The target is the MGS-like domain of the carbamoyl phosphate synthase large chain from Xylella fastidiosa: IRAPQPGRAFVSVRDPDKKRVLPVVLALVERGFGVVATAGTYAWLQQNGVACEVVNKVAEGRPHVVDLIKNGEIVYIINTTEGRAAIADSFSIRREALQHCVTYSTTIAGAKALVNSLEFRGTGPVWSLQELHKELQV

The starting design is a 65-residue minibinder: QSLFEYLRRNALRILKRKYPPGSGASEEEIIKTIQEFLDNVPEDVPEELMMRVFEAAYDAFMKYQ

This is the structural model for those sequences.
Amino acid sequence: IRAPQPGRAFVSVRDPDKKRVLPVVLALVERGFGVVATAGTYAWLQQNGVACEVVNKVAEGRPHVVDLIKNGEIVYIINTTEGRAAIADSFSIRREALQHCVTYSTTIAGAKALVNSLEFRGTGPVWSLQELHKELQV
Amino acid sequence: QSLFEYLRRNALRILKRKYPPGSGASEEEIIKTIQEFLDNVPEDVPEELMMRVFEAAYDAFMKYQ
């Protein structure tokens, strides 16, 4: 049996969703996920005490989030589209995630429900990557 | 007839004119073209519908290639 790690979660949400996403991201960190975010979401998370890394949107140049997905570095995605000018970025992320079997949430409510269903890594049973993948896909 | 079908057809028409068979258009170029089309639709078109149009036009064009 492999001892897989949860990996990293990518988080990029529109401004109205930022307050609501914070507790979800904290729950991910408690479960052992690393967090990677685009600049606006990164700034919000940092202001609120969340250790995370910044990554470019596709339009901002390489290395960007699609590169991380291709490299297998991202295991979960929370993305709410940041307006009509950002449709192409969201499409690229969703298409690449599908090709690499990365589960994603497009609403904060859905993300909260899914993350809350996961076991704690630091204080409870360790989730294998296979078990986590099954949980995120349903 | 439906707004979805109208937008999908127009996006696809633009793609076919800009990238005829053998043109060698990259995935990035195709995506950019659809985004530019969607930038010009009326403000009252829901983003969810725009995403559906984007996906449908892209998939249809990739089959056409």

The site centres on a helical stretch of the target from R84 to E96, with loop residues G83, R62 and H64 nearby. Target I87, A88 and F91 form a nonpolar patch, covered by binder I31 from helix 2 and M51, F54, E55 and Y58 from helix 3. Binder Q35 hydrogen-bonds to the target backbone, while the binder backbone at L38, V41 and P42 hydrogen-bonds to target R84. All structures and binding outcomes here are computed, not measured.

With E to D at position 47, in binder helix 3, predicted binding probably persists unchanged. E47 rests against target G83, whereas the shorter D47 only grazes G83, R84 and I87. Target R84 gains a salt bridge to binder E43 and loses its backbone bond to P42, changes that may offset each other. The starting design remains the current lead.

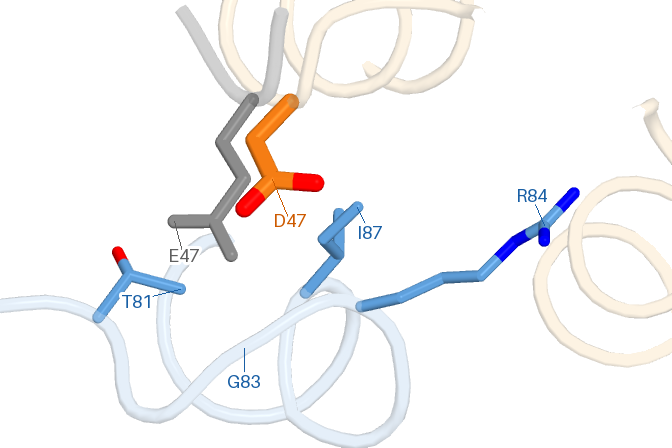
E to D at position 47, with the old side chain gray, the new one orange and target T81, G83, R84 and I87 blue. Here and below, any dashes link polar atoms that lie close in one sampled model; a bond that most other predictions lack is treated as absent in the text.

Combining Q to M at position 35 with E to T at position 47 looks like a wash in the prediction. Binder M35 gives up glutamine's hydrogen bonds to lie against target I87, and T47 meets T81, G83 and I87. A new salt bridge from binder E48 to target R94 may help compensate. Neither mutation is kept.

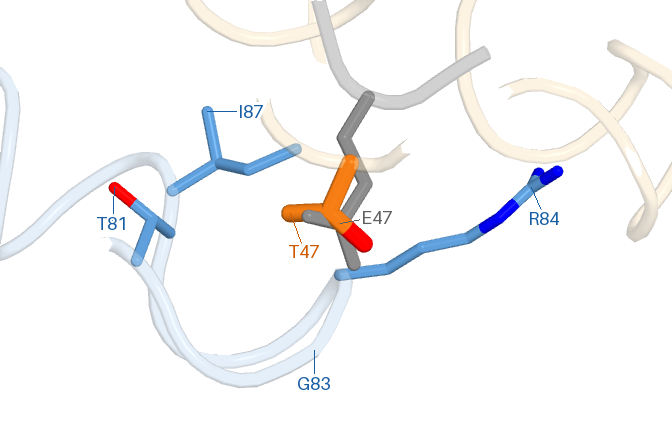
E to T at position 47, beside target T81, G83, R84 and I87.

With P to Y at position 42, in the loop between binder helices 2 and 3, the modelled association seems to deteriorate. P42 bonds to target R84 through its backbone, but the variant cannot be placed reliably. Proline restricts backbone motion, so its removal may loosen the loop.

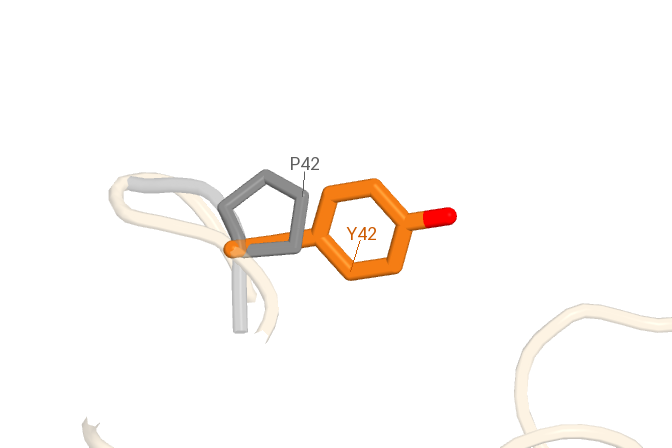
P to Y at position 42, with the old binder overlaid on the new pose and no target residue close enough to draw.

For F to Y at position 54 together with Y to E at position 58, the takeaway is weaker predicted binding. In the current lead, these helix 3 rings together cover target I87, A88, F91 and R95. The variant's position is uncertain. Adding a hydroxyl and a charge near a nonpolar patch could be costly, though the two effects cannot be separated.

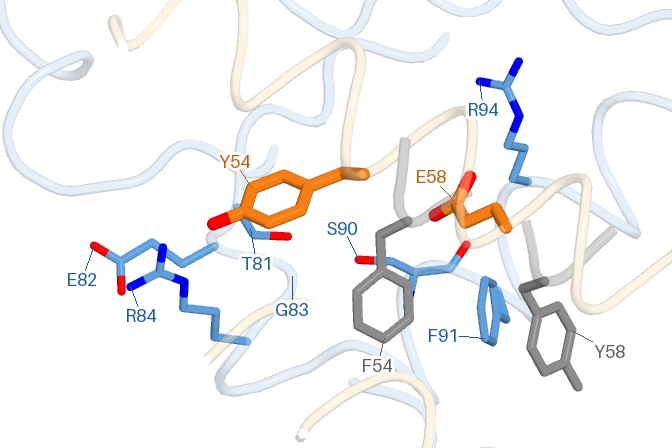
F to Y at position 54 and Y to E at position 58, with the old binder overlaid on the new pose near target R84, S90, F91 and R94.

The variant with P to W at position 42 behaves as a compromised binder in the computation. No dependable arrangement emerges to show whether the backbone bond to target R84 survives. As with tyrosine, either the lost proline or the added bulk may be responsible.

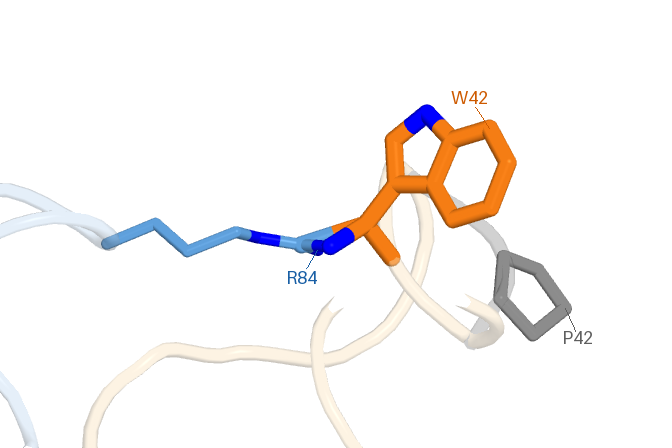
P to W at position 42, with the old binder overlaid on the new pose near target R84.

For V in place of Q at position 35, in helix 2, predicted binding probably deteriorates. Q35 bonds to the backbone of target R84, I87 and A88, which a valine side chain cannot do, and the variant has no settled placement. Methionine was tolerated here alongside another mutation, so valine's short, branched shape may matter as well as the missing bonds.

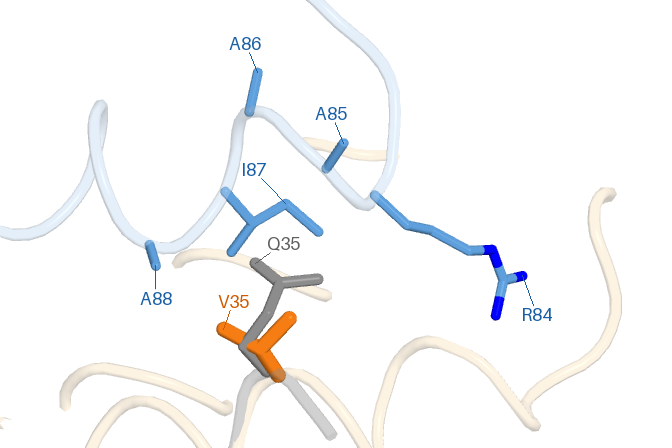
Q to V at position 35, beside target R84 through A88.

Pairing E to D at position 47 with F to M at position 54 looks like an improvement in predicted binding. Binder D47 still touches target G83, and M54 covers I87, A88 and F91 as the ring did, so the contacts alone do not explain the gain. Since D47 alone was neutral, flexible methionine may fit the patch better, by itself or in concert with D47. This variant becomes the current lead.

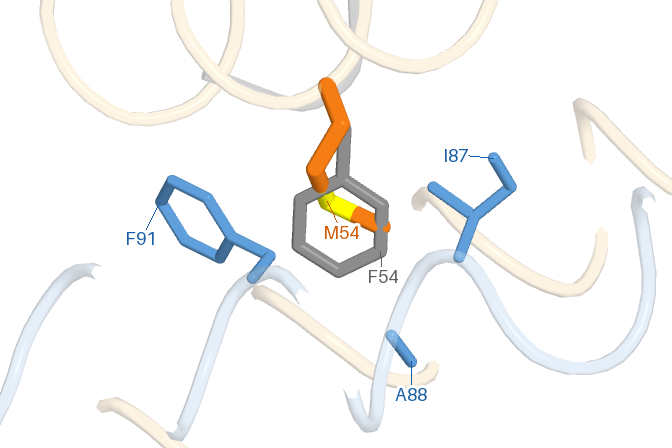
F to M at position 54, against target I87, A88 and F91.

With V to I at position 41, in the binder loop, the modelled association seems to improve. The residue keeps its backbone bond to target R84, although neighbouring P42 loses its own. Binder L38 now meets target I87, and D47 bonds to the backbone of G83 while nearing the like-charged E82. The extra carbon may help indirectly by adjusting how the loop sits. The mutation is carried forward.

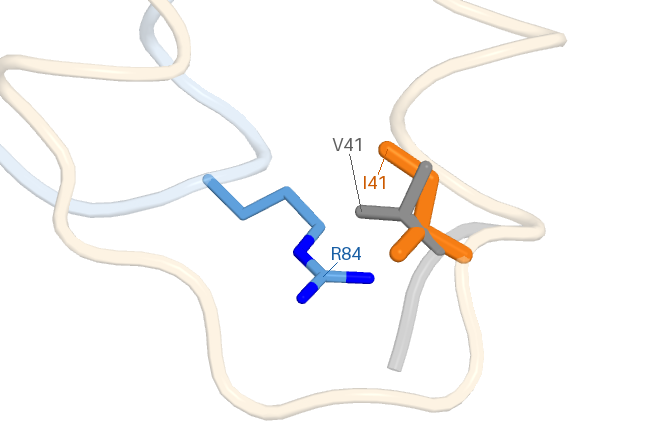
V to I at position 41, with the old binder overlaid on the new pose near target R84.

For I to H at position 31, in helix 2, the upshot is that predicted binding deteriorates. I31 lies on target A88 and F91. H31 leaves F91, reaches V58 and A59, and hydrogen-bonds to D89. Meanwhile, binder Q35 and L38 lose their bonds to target R84. The new polar contacts apparently fail to repay these losses.

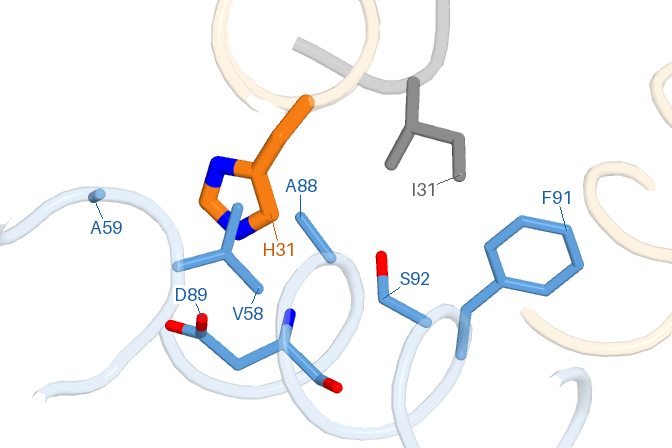
I to H at position 31, among target V58, A59, A88, D89, F91 and S92.

The variant with P to K at position 21 is predicted to behave much like the current lead. Neither residue makes a lasting target contact from this binder loop, which may explain the indifference. P21 stays.

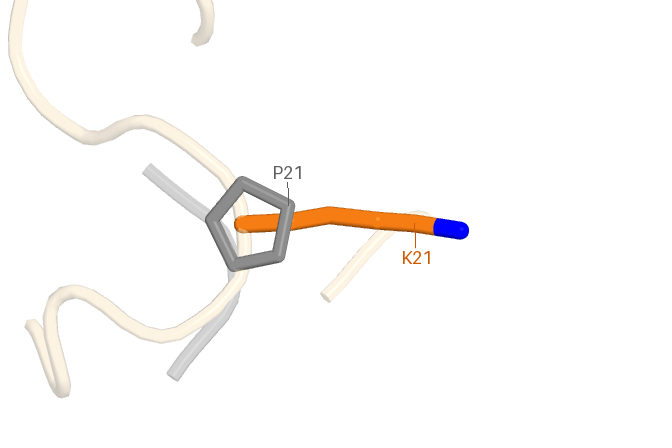
P to K at position 21, with no target residue near enough to show.

With Y to V at position 58, in helix 3, computed binding probably remains about the same. Y58 touches target F91 and R95 and hydrogen-bonds to the latter, while V58 keeps only the F91 contact. The bond to R95 therefore seems dispensable, but the mutation is not adopted.

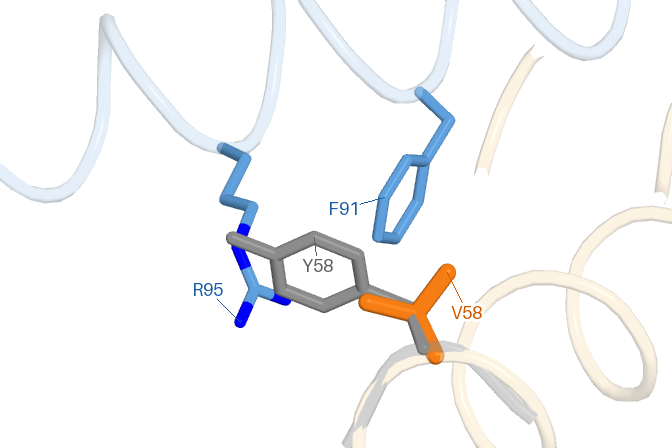
Y to V at position 58, beside target F91 and R95.

The mutation I to M at position 31 looks like a large step backward in the prediction. I31 sits against target A88 and F91, but the M31 variant finds no convincing placement. Both residues are nonpolar, which suggests that isoleucine's compact, branched shape matters here.

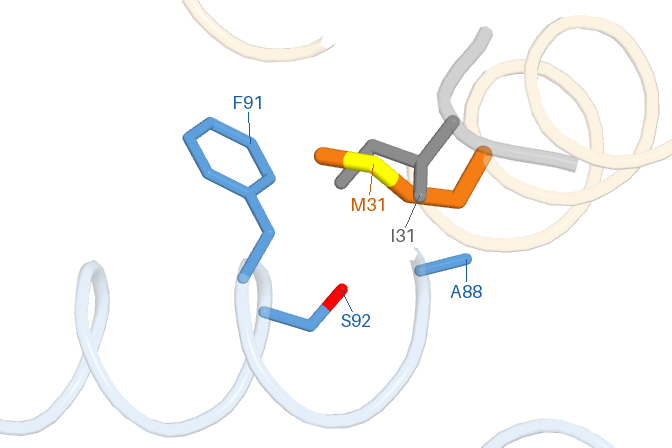
I to M at position 31, near target A88, F91 and S92.

With D to Y at position 47, the modelled association seems to hold. Tyrosine removes a negative charge near target E82 and lies against E82, G83 and I87, but forfeits aspartate's bond to the G83 backbone. These effects plausibly cancel, and D47 is retained.

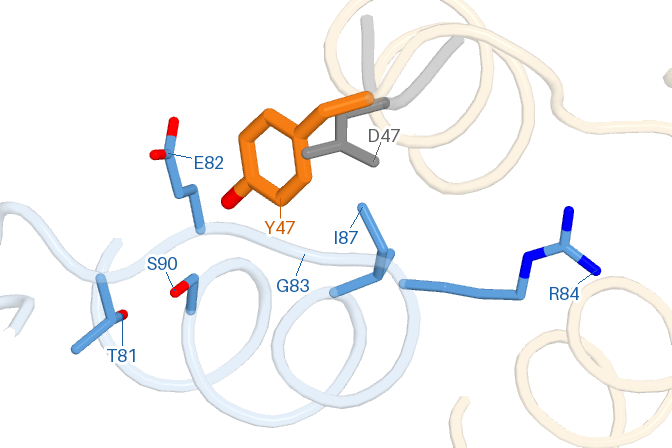
D to Y at position 47, near target E82, G83, R84 and I87.

For L to I at position 38, in helix 2, the takeaway is better predicted binding. I38 preserves the backbone bond to target R84 and the contact with I87, and also nestles against R84. Binder V45 and D47 gain hydrogen bonds to R84 as E43 loses one, and D47 gives up both its G83 bond and its closeness to E82. A snugger fit around the arginine may explain the gain. This variant becomes the current lead.

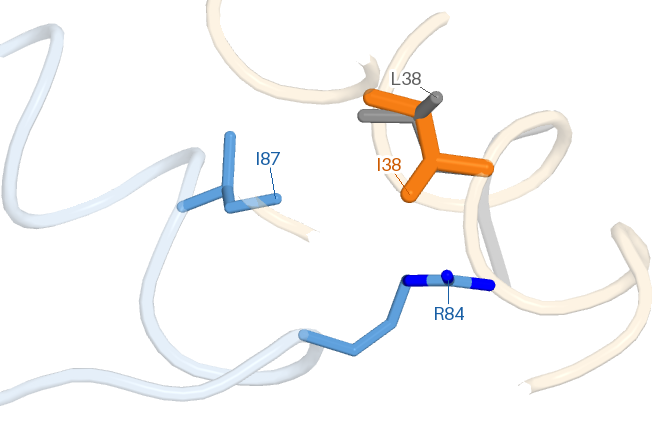
L to I at position 38, against target R84 and I87.

With I to M at position 31 and I to V at position 41, predicted binding deteriorates sharply. M31 touches target A88 and F91 as before and adds S92, but V41 only brushes R84, and the backbone bonds to it from binder positions 38 and 41 disappear. M31 and V41 each fared worse than isoleucine in earlier comparisons, so both may contribute.

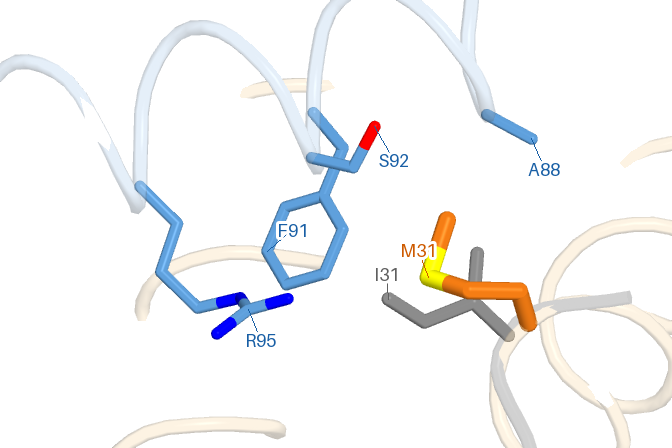
I to M at position 31, near target A88, F91, S92 and R95.

The mutation I to Y at position 41 looks like a major setback in the computation. Where I41 makes a backbone bond to target R84, the variant yields no trustworthy structure of the complex. A large ring may be incompatible with the loop shape that isoleucine supports.

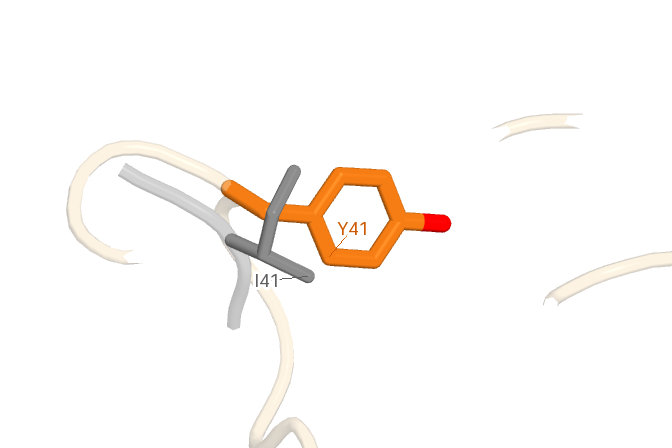
I to Y at position 41, with the old binder overlaid on the new pose and no target residue within drawing range.

With E to H at position 28, in helix 2, the predicted association seems to hold. E28 hydrogen-bonds to target H64, whereas H28 merely skims target V58. Binder I38 and D47 lose hydrogen bonds to R84, perhaps balanced by new contacts from binder M51 to target S90, F91 and R94. The current lead is unchanged.

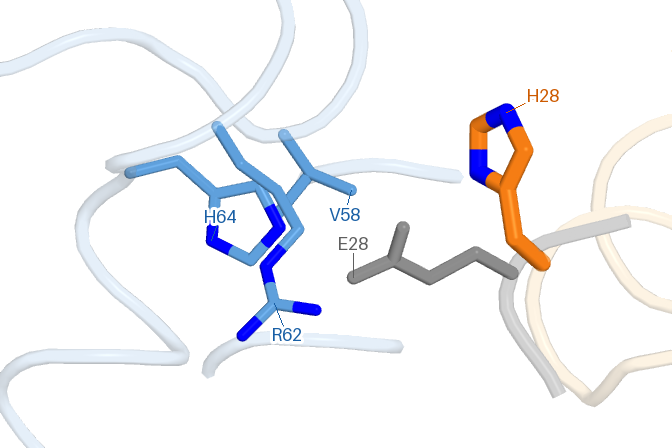
E to H at position 28, near target V58, R62 and H64.

For D to W at position 47, the result is weaker predicted binding. In the current lead, D47 forms a salt bridge with target R84 and bonds to its backbone. W47 instead spreads over E82, G83, I87 and R94 and bonds to the G83 backbone, while binder V45 loses its hold on R84. Tyrosine was tolerated before that salt bridge appeared, so the cost may reflect the lost charge pair, tryptophan's greater bulk, or both.

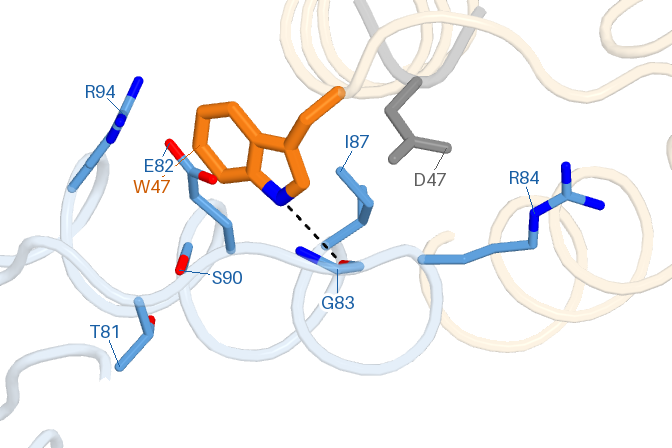
D to W at position 47, among target E82, G83, R84, I87 and R94.

The best design overall carries L to I at position 38, V to I at position 41, E to D at position 47 and F to M at position 54: QSLFEYLRRNALRILKRKYPPGSGASEEEIIKTIQEFIDNIPEDVPDELMMRVMEAAYDAFMKYQ

It is predicted to bind far better than the starting design, with moderate confidence in the modelled interface.

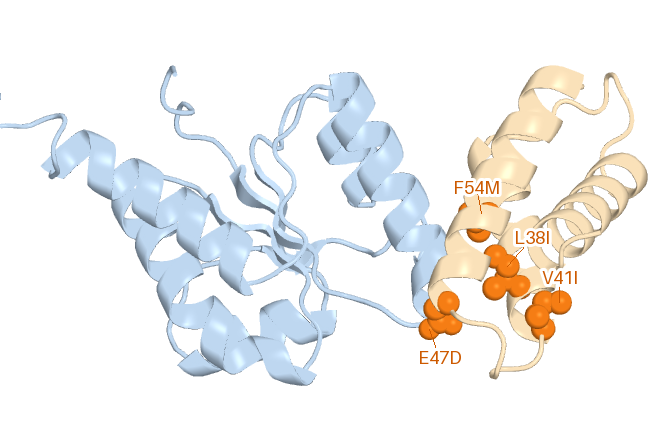
The final complex, with the target pale blue, the binder pale orange and the side chains that differ from the start as orange spheres.

The predictions favor a binder that wraps around target R84 and covers the patch formed by I87, A88 and F91. The arginine is held by the binder backbone at positions 38, 41, 42 and 45, with M50 alongside and D47 supplying an opposite charge. Side chains appear to matter even where the backbone makes the bond: isoleucine is preferred at 38 and 41, and proline over the aromatics tried at 42. Position 47 accepts several residues in earlier leads, but small, acidic aspartate suits the final arrangement.

Over the patch, the predictions favor branched, nonpolar isoleucine at binder position 31, glutamine at 35 to reach the target backbone, and flexible methionine at 54, tested only with D47. Positions 21, 28 and 58 each tolerate the single mutation tried, without benefit. The choices to avoid are histidine or methionine at 31, valine at 35, large rings at 41 or 42, tryptophan at 47, and tyrosine at 54 combined with glutamate at 58.